# Nanobody substitutions against nicotine blue oxidoreductase

The target is nicotine blue oxidoreductase (nboR) from Paenarthrobacter nicotinovorans.

Target sequence: MGDTDLPCVTGVLLAAGAGKRLGRGPKALLPYRGRTLVEDAAETMLVGGCHEVVIVLGANAQAVCARANLEPYRIVVNHDWSSGMGSSYLAGDAAAHTKNHILVALVDQPGLSVTTVGRLLVSHRPGRISSAAYSSLDSPRVLRRGHPMVIDAGLRPAVASTVSGDAGARVFLRQKPWLVDLIDCSDESTGEDVDTVEQMYRLL

Starting nanobody sequence: EVQLLESGGGEVQPGGSLRLSCAASGFTFSSYAISWYRQAPGKQREWVSYITSGGSTFYAESVKGRFTISRDNAKNTLYLQMSSLRAEDTAVYYCAREDQYMWWFTDYFDIWGQGTLVTVKP

Backbone model:
């Protein structure tokens, strides 16, 4: 922040969930593009323009830290991970400097790219939420909110106040849709690709 | 098989009340957040209300103060109590099971009901 007139962005990578124990271990450690999923996502956020990346771990945090190279990133362990994804969001939000925007991503949501991260950061407008959005095969003219998203520093307290353990940030997005800018990222991912990967992760 | 079945729709005068039900089967109802959505003719489906597995409730601004969502986990049933109904509330109402893995992709749901029609007449 001292070198620019603009606020920095903290990447917040939510990676606290327990994996299904189908012989594969925690989702954060799943192989992806020659690394673990957590390493790939965190590097993508950093290279895409986040000033820093905060990784929120919970279930299996020790195993993740032992088996993934997370040295370039900040680690937050959410001991309340079992209450739901909302507690992980709040832990990551609390770790980010209050003046920074946050770029929120899920570790178990592949398709995150440097281009998508960069596009969101360039497109972001003050006082708003910038959400990657994708068209689906069923509704190719309709953009739907997706992953990741940027939450303006000024909106972080309001978003946090609507979050509970199992409600997450979607309450705010549903109550105040006029504050959300949809940024078309369909060229980086498709509805089919998102659905296929999500189904694979559910089975894991 | 996972199923959601809405009921309780009908015709009502402005200012009137209706109670919608959504019967759930084939999954552990108490473990899921459930939403009500509605779709008026020629319009996109819009979110109405949401109840978490823990019982916290949330509403769209257009219905806040007039609609009450609730759940009875013993009966696997979701409810929407609608009061002070207006012409703009005319729509097909749907319940939808929230996806546990995509909690901020609010437009993706893995299970929907077939809907129940509410008509508010002058």
């Amino acid at each position: 922040m001292g070198d620019t007139d603009l606020p920095c962005v903290t990447g917040v990578l939510l990676a606290a969930g327990a994996g299904k124990r189908l012989g594969r271990g925690p989702k954060a450690l799943l192989p992806y593009r020659g690394r673990t999923l957590v390493e790939d996502a965190a590097e993508t956020m950093l290279v895409g323009g986040c000033h820093e990346v905060v990784i929120v771990l919970g279930a299996n945090a020790q195993a993740v830290c032992a088996r993934a190279n997370l040295e370039p990133y900040r680690i937050v362990v959410n001991h309340d991970w079992s209450s739901g994804m909302g507690s992980s969001y709040l832990a990551g939000d609390a770790a980010a400097h209050t003046k920074n925007h946050i770029l929120v991503a899920l570790v178990d949501q592949p398709g995150l790219s440097v281009t998508t991260v960069g596009r969101l950061l360039v497109s972001h407008r003050p006082g708003r939420i910038s959400s990657a959005a994708y068209s689906s095969l069923d509704s190719p003219r309709v953009l739907r909110r997706g992953h990741p998203m940027v939450i303006d520093a000024g909106l972080r307290p309001a978003v946090a106040s609507t979050v509970s353990g199992d409600a997450g940030a979607r309450v705010f997005l549903r109550q105040k849709p006029w504050l959300v800018d949809l940024i078309d990222c369909s060229d980086e991912s498709t509805g089919e690709d998102v659905d296929t990967v999500e189904q694979m992760y559910r089975l894991l | 098989e996972v199923q959601l079945l809405e009921s309780g729709g009908g015709e009502v005068q402005p200012g009137g009340s209706l109670r919608l039900s959504c019967a759930a089967s084939g999954f552990t109802f108490s473990s899921y957040a459930i939403s009500w959505y509605r779709q008026a003719p020629g319009k996109q489906r819009e979110w109405v209300s949401y109840i978490t597995s823990g019982g916290s409730t949330f509403y769209a601004e257009s219905v806040k103060g007039r609609f009450t969502i609730s759940r009875d986990n013993a009966k696997n049933t979701l409810y929407l109590q609608m009061s002070s109904l207006r012409a703009e509330d005319t729509a097909v109402y749907y319940c939808a099971r929230e996806d546990q893995y995509m909690w901020w992709f609010t437009d993706y749901f893995d299970i929907w009901g077939q809907g129940t029609l509410v008509t508010v007449k002058p």

All structures and binding effects here are computed predictions, and experiments might show something different.

## The CDR2 and CDR3 loops

Problem 1. In the binder's CDR3, Thr106 rests against target Arg145, while Asp107 grazes target Arg144 and Arg145. What do Thr106Trp and Asp107Gln do together?

Solution. They are predicted to weaken binding, so the starting design stays. The candidate has no reliable placement on the target. Added bulk or lost negative charge beside the arginines could be responsible.

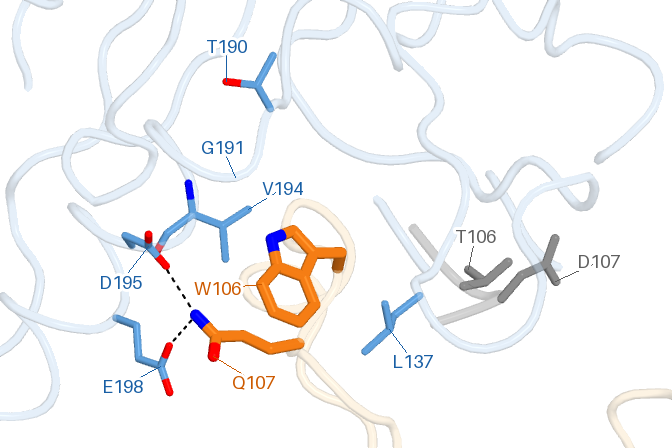
Thr106Trp and Asp107Gln near target Val194, Asp195 and Glu198, with the old binder overlaid on the new pose, old side chains gray, new ones orange and target residues blue. Here and below, any dashes link polar atoms that lie close in one sampled model; the description keeps to bonds found in a majority of the models.

Problem 2. Binder Phe58, in CDR2, lies against target Ala167 and Val171; Tyr101, in CDR3, has no consistent partner. How does a candidate with Phe58Trp and Tyr101Trp fare?

Solution. It ranks worse and is set aside. Its binding geometry is uncertain, so contacts cannot show which larger ring is at fault.

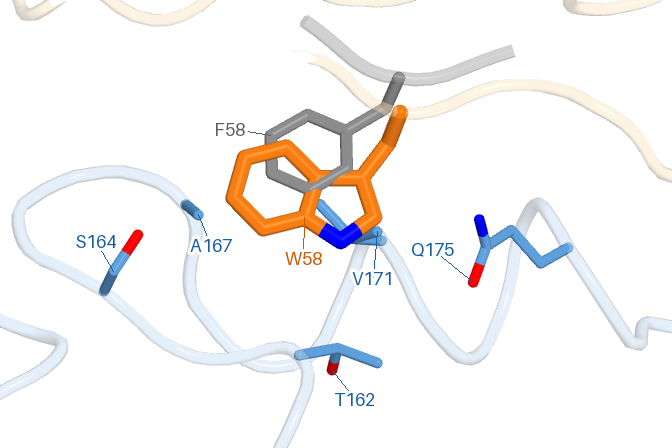
Phe58Trp beside target Ser164, Ala167, Val171 and Gln175.

Problem 3. Binder Thr52, in CDR2, meets target Asp166 and Ala167, Phe58 meets target Ala167 and Val171, and CDR3 Trp103 brushes target Leu106. What follows from Thr52Ser, Phe58Tyr and Trp103Gly?

Solution. Predicted affinity increases, and all three substitutions carry forward. Tyr58 keeps target Val171 and hydrogen bonds to target Ser164. Ser52 lightly touches target Asp166, as Gly103 does target Arg170. The added hydroxyl or a less crowded, more flexible CDR3 may help, but the effects cannot be separated.

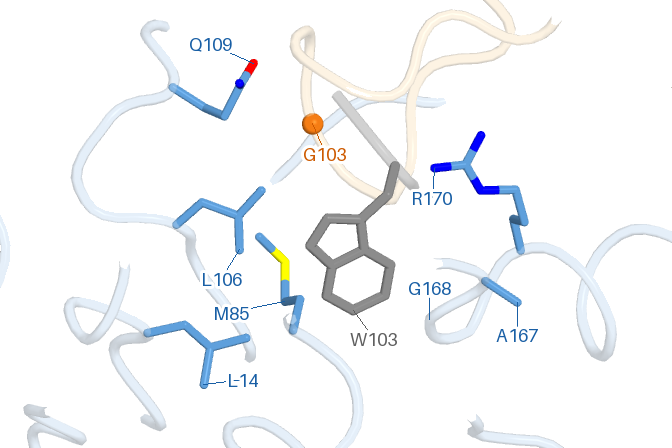
Trp103Gly among target Met85, Leu106 and Arg170.

Problem 4. In the best design so far, CDR2 Tyr50 hydrogen bonds to target Asp166 and contacts Ala167 beside it. Binder Ser52 and Gly103 skim target Asp166 and Arg170, respectively. What happens with Tyr50Trp, Ser52Thr and Gly103Trp?

Solution. The combination is predicted to impair binding and is dropped. No dependable complex emerges. Every substitution adds bulk, and two undo part of the preceding change, so Trp50 alone cannot be blamed.

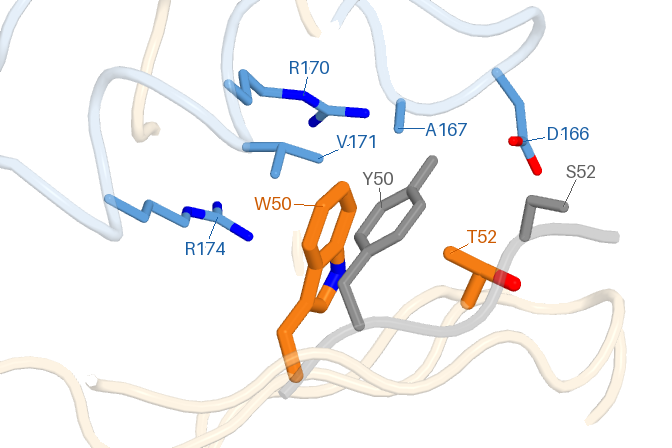
Tyr50Trp and Ser52Thr facing target Asp166, Ala167 and Arg170.

Problem 5. Binder Ser52 makes only glancing contact with Asp166 in a target loop. How does Ser52Lys affect the design?

Solution. Predicted affinity decreases sharply, and serine stays. The binder cannot be placed with confidence. Although lysine and aspartate carry opposite charges, this position may lack room for a long side chain.

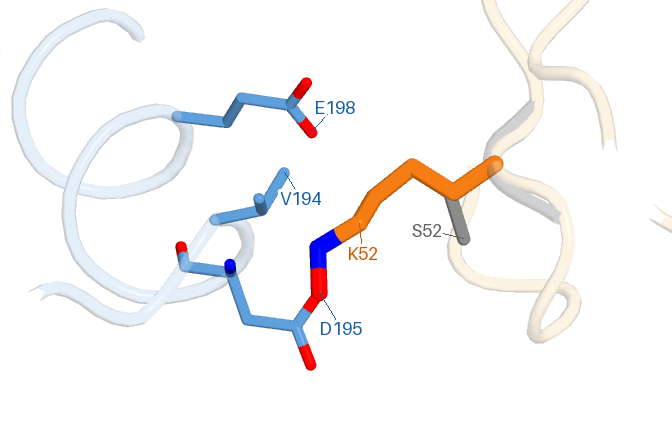
Ser52Lys, with the old binder overlaid on the new pose, near target Val194, Asp195 and Glu198.

## The middle of CDR3 and the CDR2 face

Problem 6. Binder Met102, in CDR3, just reaches target Gln109. What does Met102Asn do?

Solution. The candidate ranks about the same, so methionine remains. Asn102 contacts and hydrogen bonds to target Asp193, and binder Ser53 gains a hydrogen bond to target Asp166. However, binder Tyr59 loses its backbone hydrogen bond to target Gln175, while binder Arg45 and Asp99 approach like charges on target Arg144 and Asp193. These gains and costs may cancel.

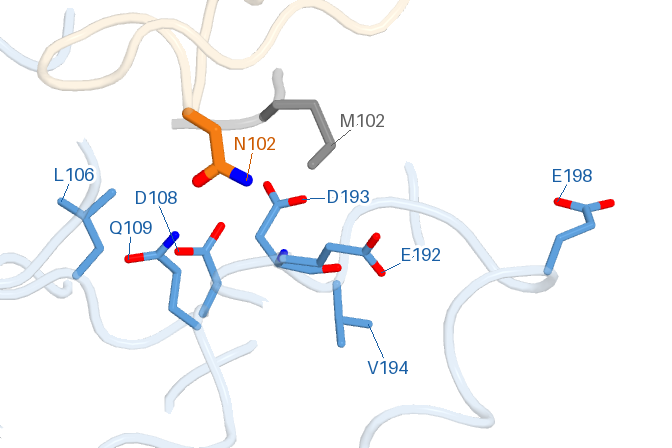
Met102Asn near target Gln109, Asp193 and Glu198.

Problem 7. Binder Tyr58 hydrogen bonds to target Ser164 and leans on target Val171, while binder Ser52 and Gly103 graze target Asp166 and Arg170. How do Ser52Thr, Tyr58His and Gly103Trp fare?

Solution. This candidate ranks far worse and is discarded. There is no trustworthy pose to inspect. Histidine may cover the target's valine less well, but the accompanying reversions could also contribute.

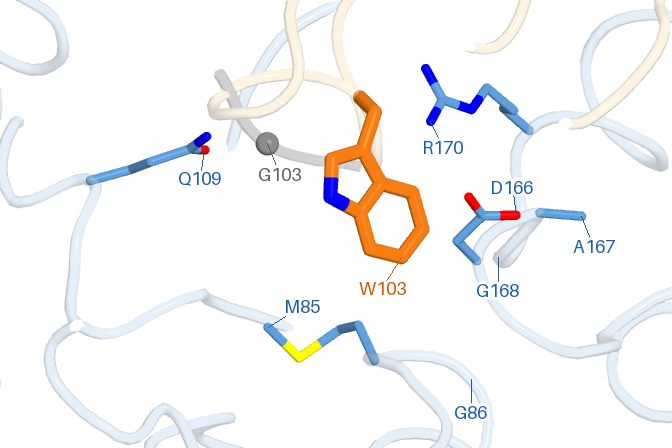
Gly103Trp among target Met85, Gly86, Gly168 and Arg170.

Problem 8. Binder Met102 still has only its light contact with target Gln109. What is the effect of Met102Arg?

Solution. It is predicted to strengthen binding and joins the best design so far. Arg102 lies along target Asp193 and Asp195, forming a salt bridge with the latter. Binder Trp104 also gains a hydrogen bond between its backbone and that of target Arg170. A long, positive side chain plausibly suits this acidic loop better than neutral methionine or asparagine, despite the nearby positive charge of target Arg21.

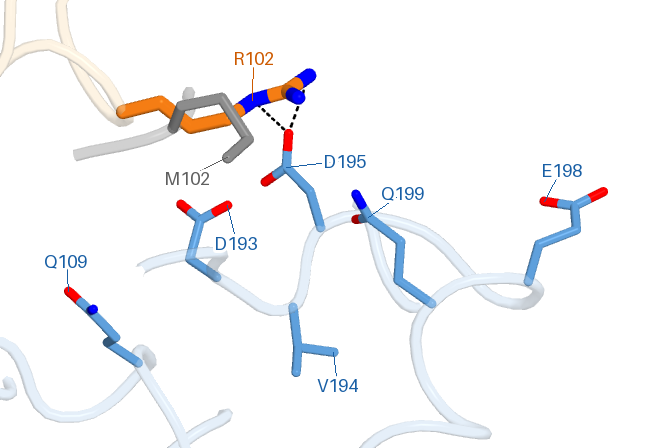
Met102Arg alongside target Gln109, Asp193 and Asp195.

## The beginning of CDR3

Problem 9. Binder Gln100 makes no lasting contact with the target. What comes of Gln100Met?

Solution. Predicted affinity is essentially unchanged, and the substitution is not kept. Met100 brushes target Arg170, binder Tyr50 settles against that arginine, and binder Tyr32 hydrogen bonds to target Arg21. Possibly offsetting this, binder Tyr101 loses its contacts with target Met85 and Asp108, and binder Asp99 nears the like charge of target Asp193.

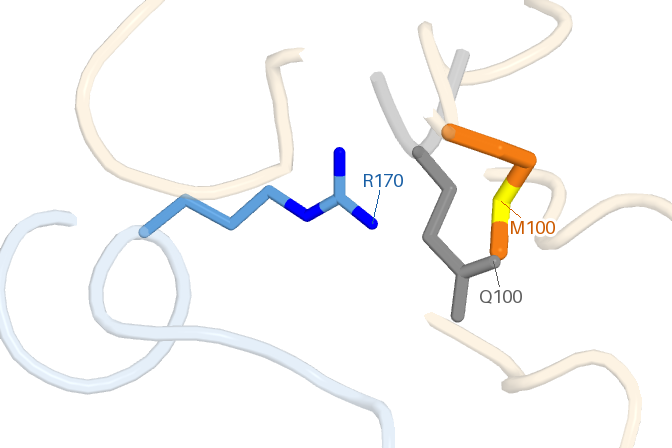
Gln100Met next to target Arg170.

Problem 10. Binder Glu98 forms salt bridges with Arg170 and Arg174 on a target helix. How does Glu98Trp compare?

Solution. It is predicted to weaken binding greatly, so glutamate stays. The modelled placement is unreliable, but a likely explanation is that a bulky, neutral ring deprives the arginines of their charged partner.

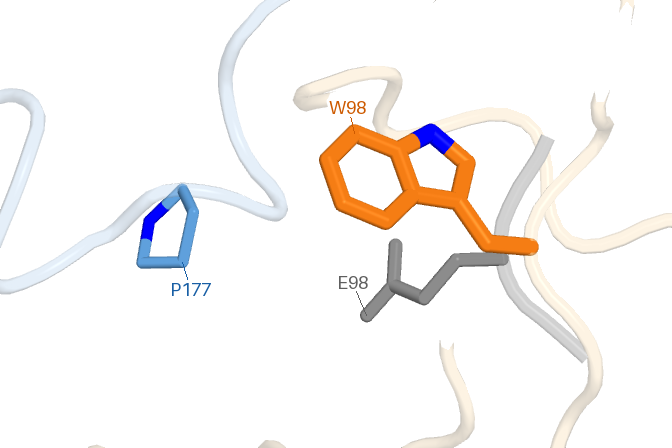
Glu98Trp near target Pro177, with the old binder overlaid on the new pose.

Problem 11. Binder Gln100 remains without a steady partner. What does Gln100Glu change?

Solution. This substitution is predicted to improve binding and carries forward. The backbone of Glu100 hydrogen bonds to target Arg170. Glutamine and methionine have the same backbone, so that contact alone does not explain the preference. The negative charge may help settle the loop near the arginine, although Glu100 shows no salt bridge.

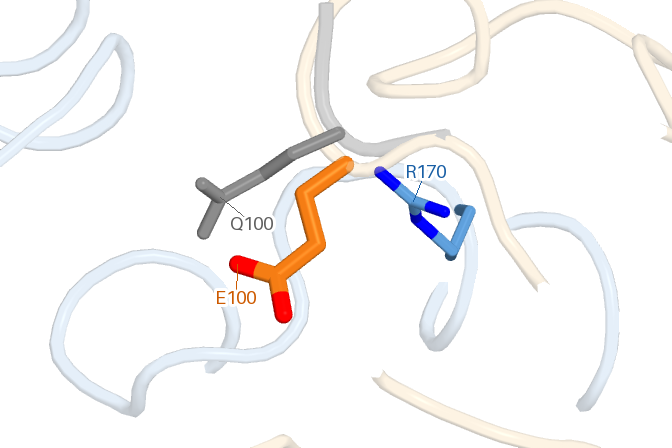
Gln100Glu next to target Arg170.

## The interface tyrosines and the CDR3 flank

Problem 12. Binder Tyr58 now hydrogen bonds to target Asp166 and covers target Ala167 and Val171. Binder Thr106 touches target Gly146, and binder Asp107 lies against target Arg145, forming a salt bridge and hydrogen bonding to its backbone. What results from Tyr58His, Thr106Gln and Asp107Trp?

Solution. Predicted affinity decreases steeply, and none is retained. No convincing pose is available. Losing the aspartate's charge pairing is a plausible cost, as is replacing the tyrosine, but neither is tested alone.

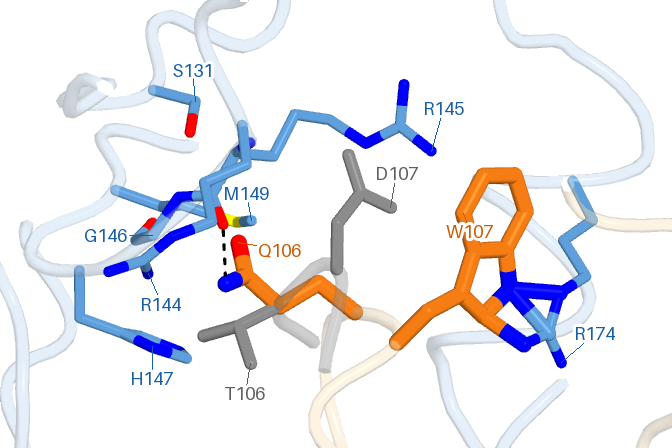
Thr106Gln and Asp107Trp near target Arg144, Arg145, Gly146 and His147.

Problem 13. Binder Tyr101 sits against target Met85 and Asp108, hydrogen bonding to the aspartate. How does Tyr101Phe fare?

Solution. The candidate ranks worse, so tyrosine remains. Phe101 keeps target Met85 but loses Asp108. Binder Arg102 also loses a salt bridge it now has with target Asp193, and binder Thr106 leaves target Gly146. New contacts from binder Gly54, Tyr58 and Glu100 to target Asp166, Gln175 and Gly84, respectively, apparently do not compensate. The hydroxyl may help position CDR3, though Gln100Met loses the same hydrogen bond without a net penalty.

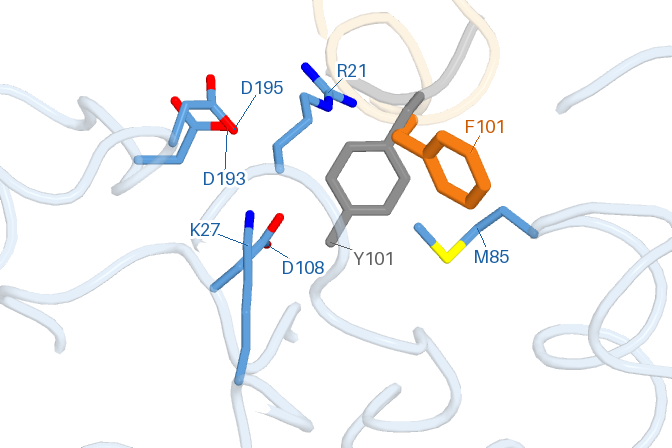
Tyr101Phe among target Met85, Asp108 and Asp193.

Problem 14. Binder Tyr50 now rests on target Ala167 and Arg170. What is the effect of Tyr50Leu?

Solution. It probably ranks worse and is not adopted. Leu50 retains target Arg170 but not Ala167. Binder Asp99 and Gly103 lose their backbone hydrogen bonds to that arginine, and binder Phe105 replaces Trp104 against target Tyr89. The broad tyrosine ring may help hold the arginine where CDR3 can reach it.

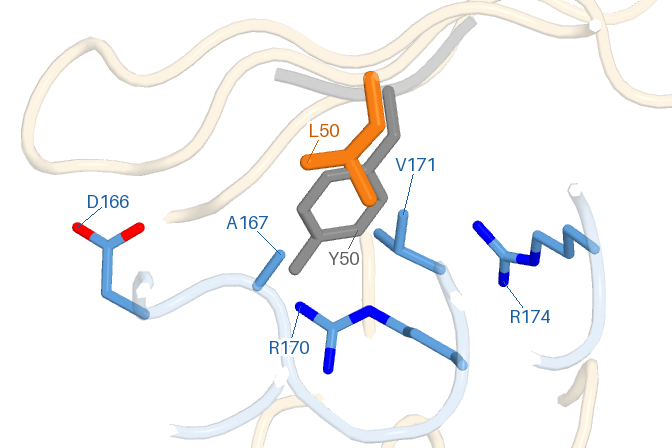
Tyr50Leu facing target Ala167, Arg170 and Val171.

## The whole interface

The best design overall is candidate 11, carrying Thr52Ser, Phe58Tyr, Gln100Glu, Met102Arg and Trp103Gly. It ranks far better than the start, and its interface is predicted with moderate confidence.

Final sequence: EVQLLESGGGEVQPGGSLRLSCAASGFTFSSYAISWYRQAPGKQREWVSYISSGGSTYYAESVKGRFTISRDNAKNTLYLQMSSLRAEDTAVYYCAREDEYRGWFTDYFDIWGQGTLVTVKP

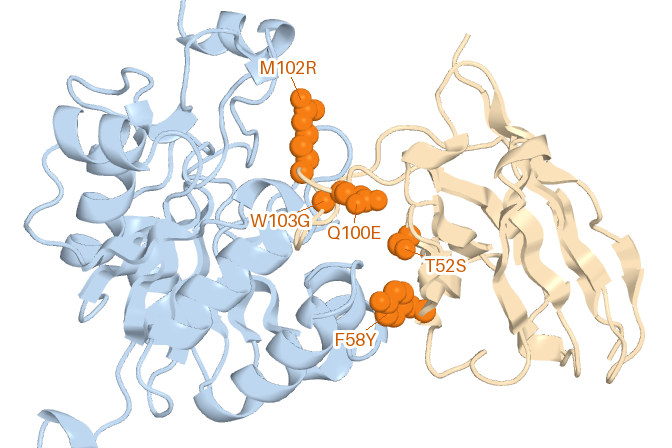
The final complex, with the target pale blue, the binder pale orange and side chains that differ from the start as orange spheres.

The predictions favor matching charges locally: binder Glu98 with target Arg170 and Arg174, binder Arg102 with target Asp193 and Asp195, and glutamate at binder position 100. Binder Asp107 pairs with target Arg145, though it is only ever changed in combination.

They also favor tyrosine at binder position 101 and probably at 50. Binder Ser52, Tyr58 and Gly103 are favored as a set, with the first two hydrogen bonding to target Asp166. Binder Trp104 and Phe105, never varied, supply nonpolar packing, the former around target Met85, Tyr89 and Val163 and the latter around target Val104, Leu106 and Met149.

The predictions argue against lysine at binder position 52, tryptophan at 98 and phenylalanine at 101, and against the combinations containing His58. Every candidate that adds a tryptophan ranks worse, suggesting that these positions need well-placed charges and hydrogen bonds more than extra bulk.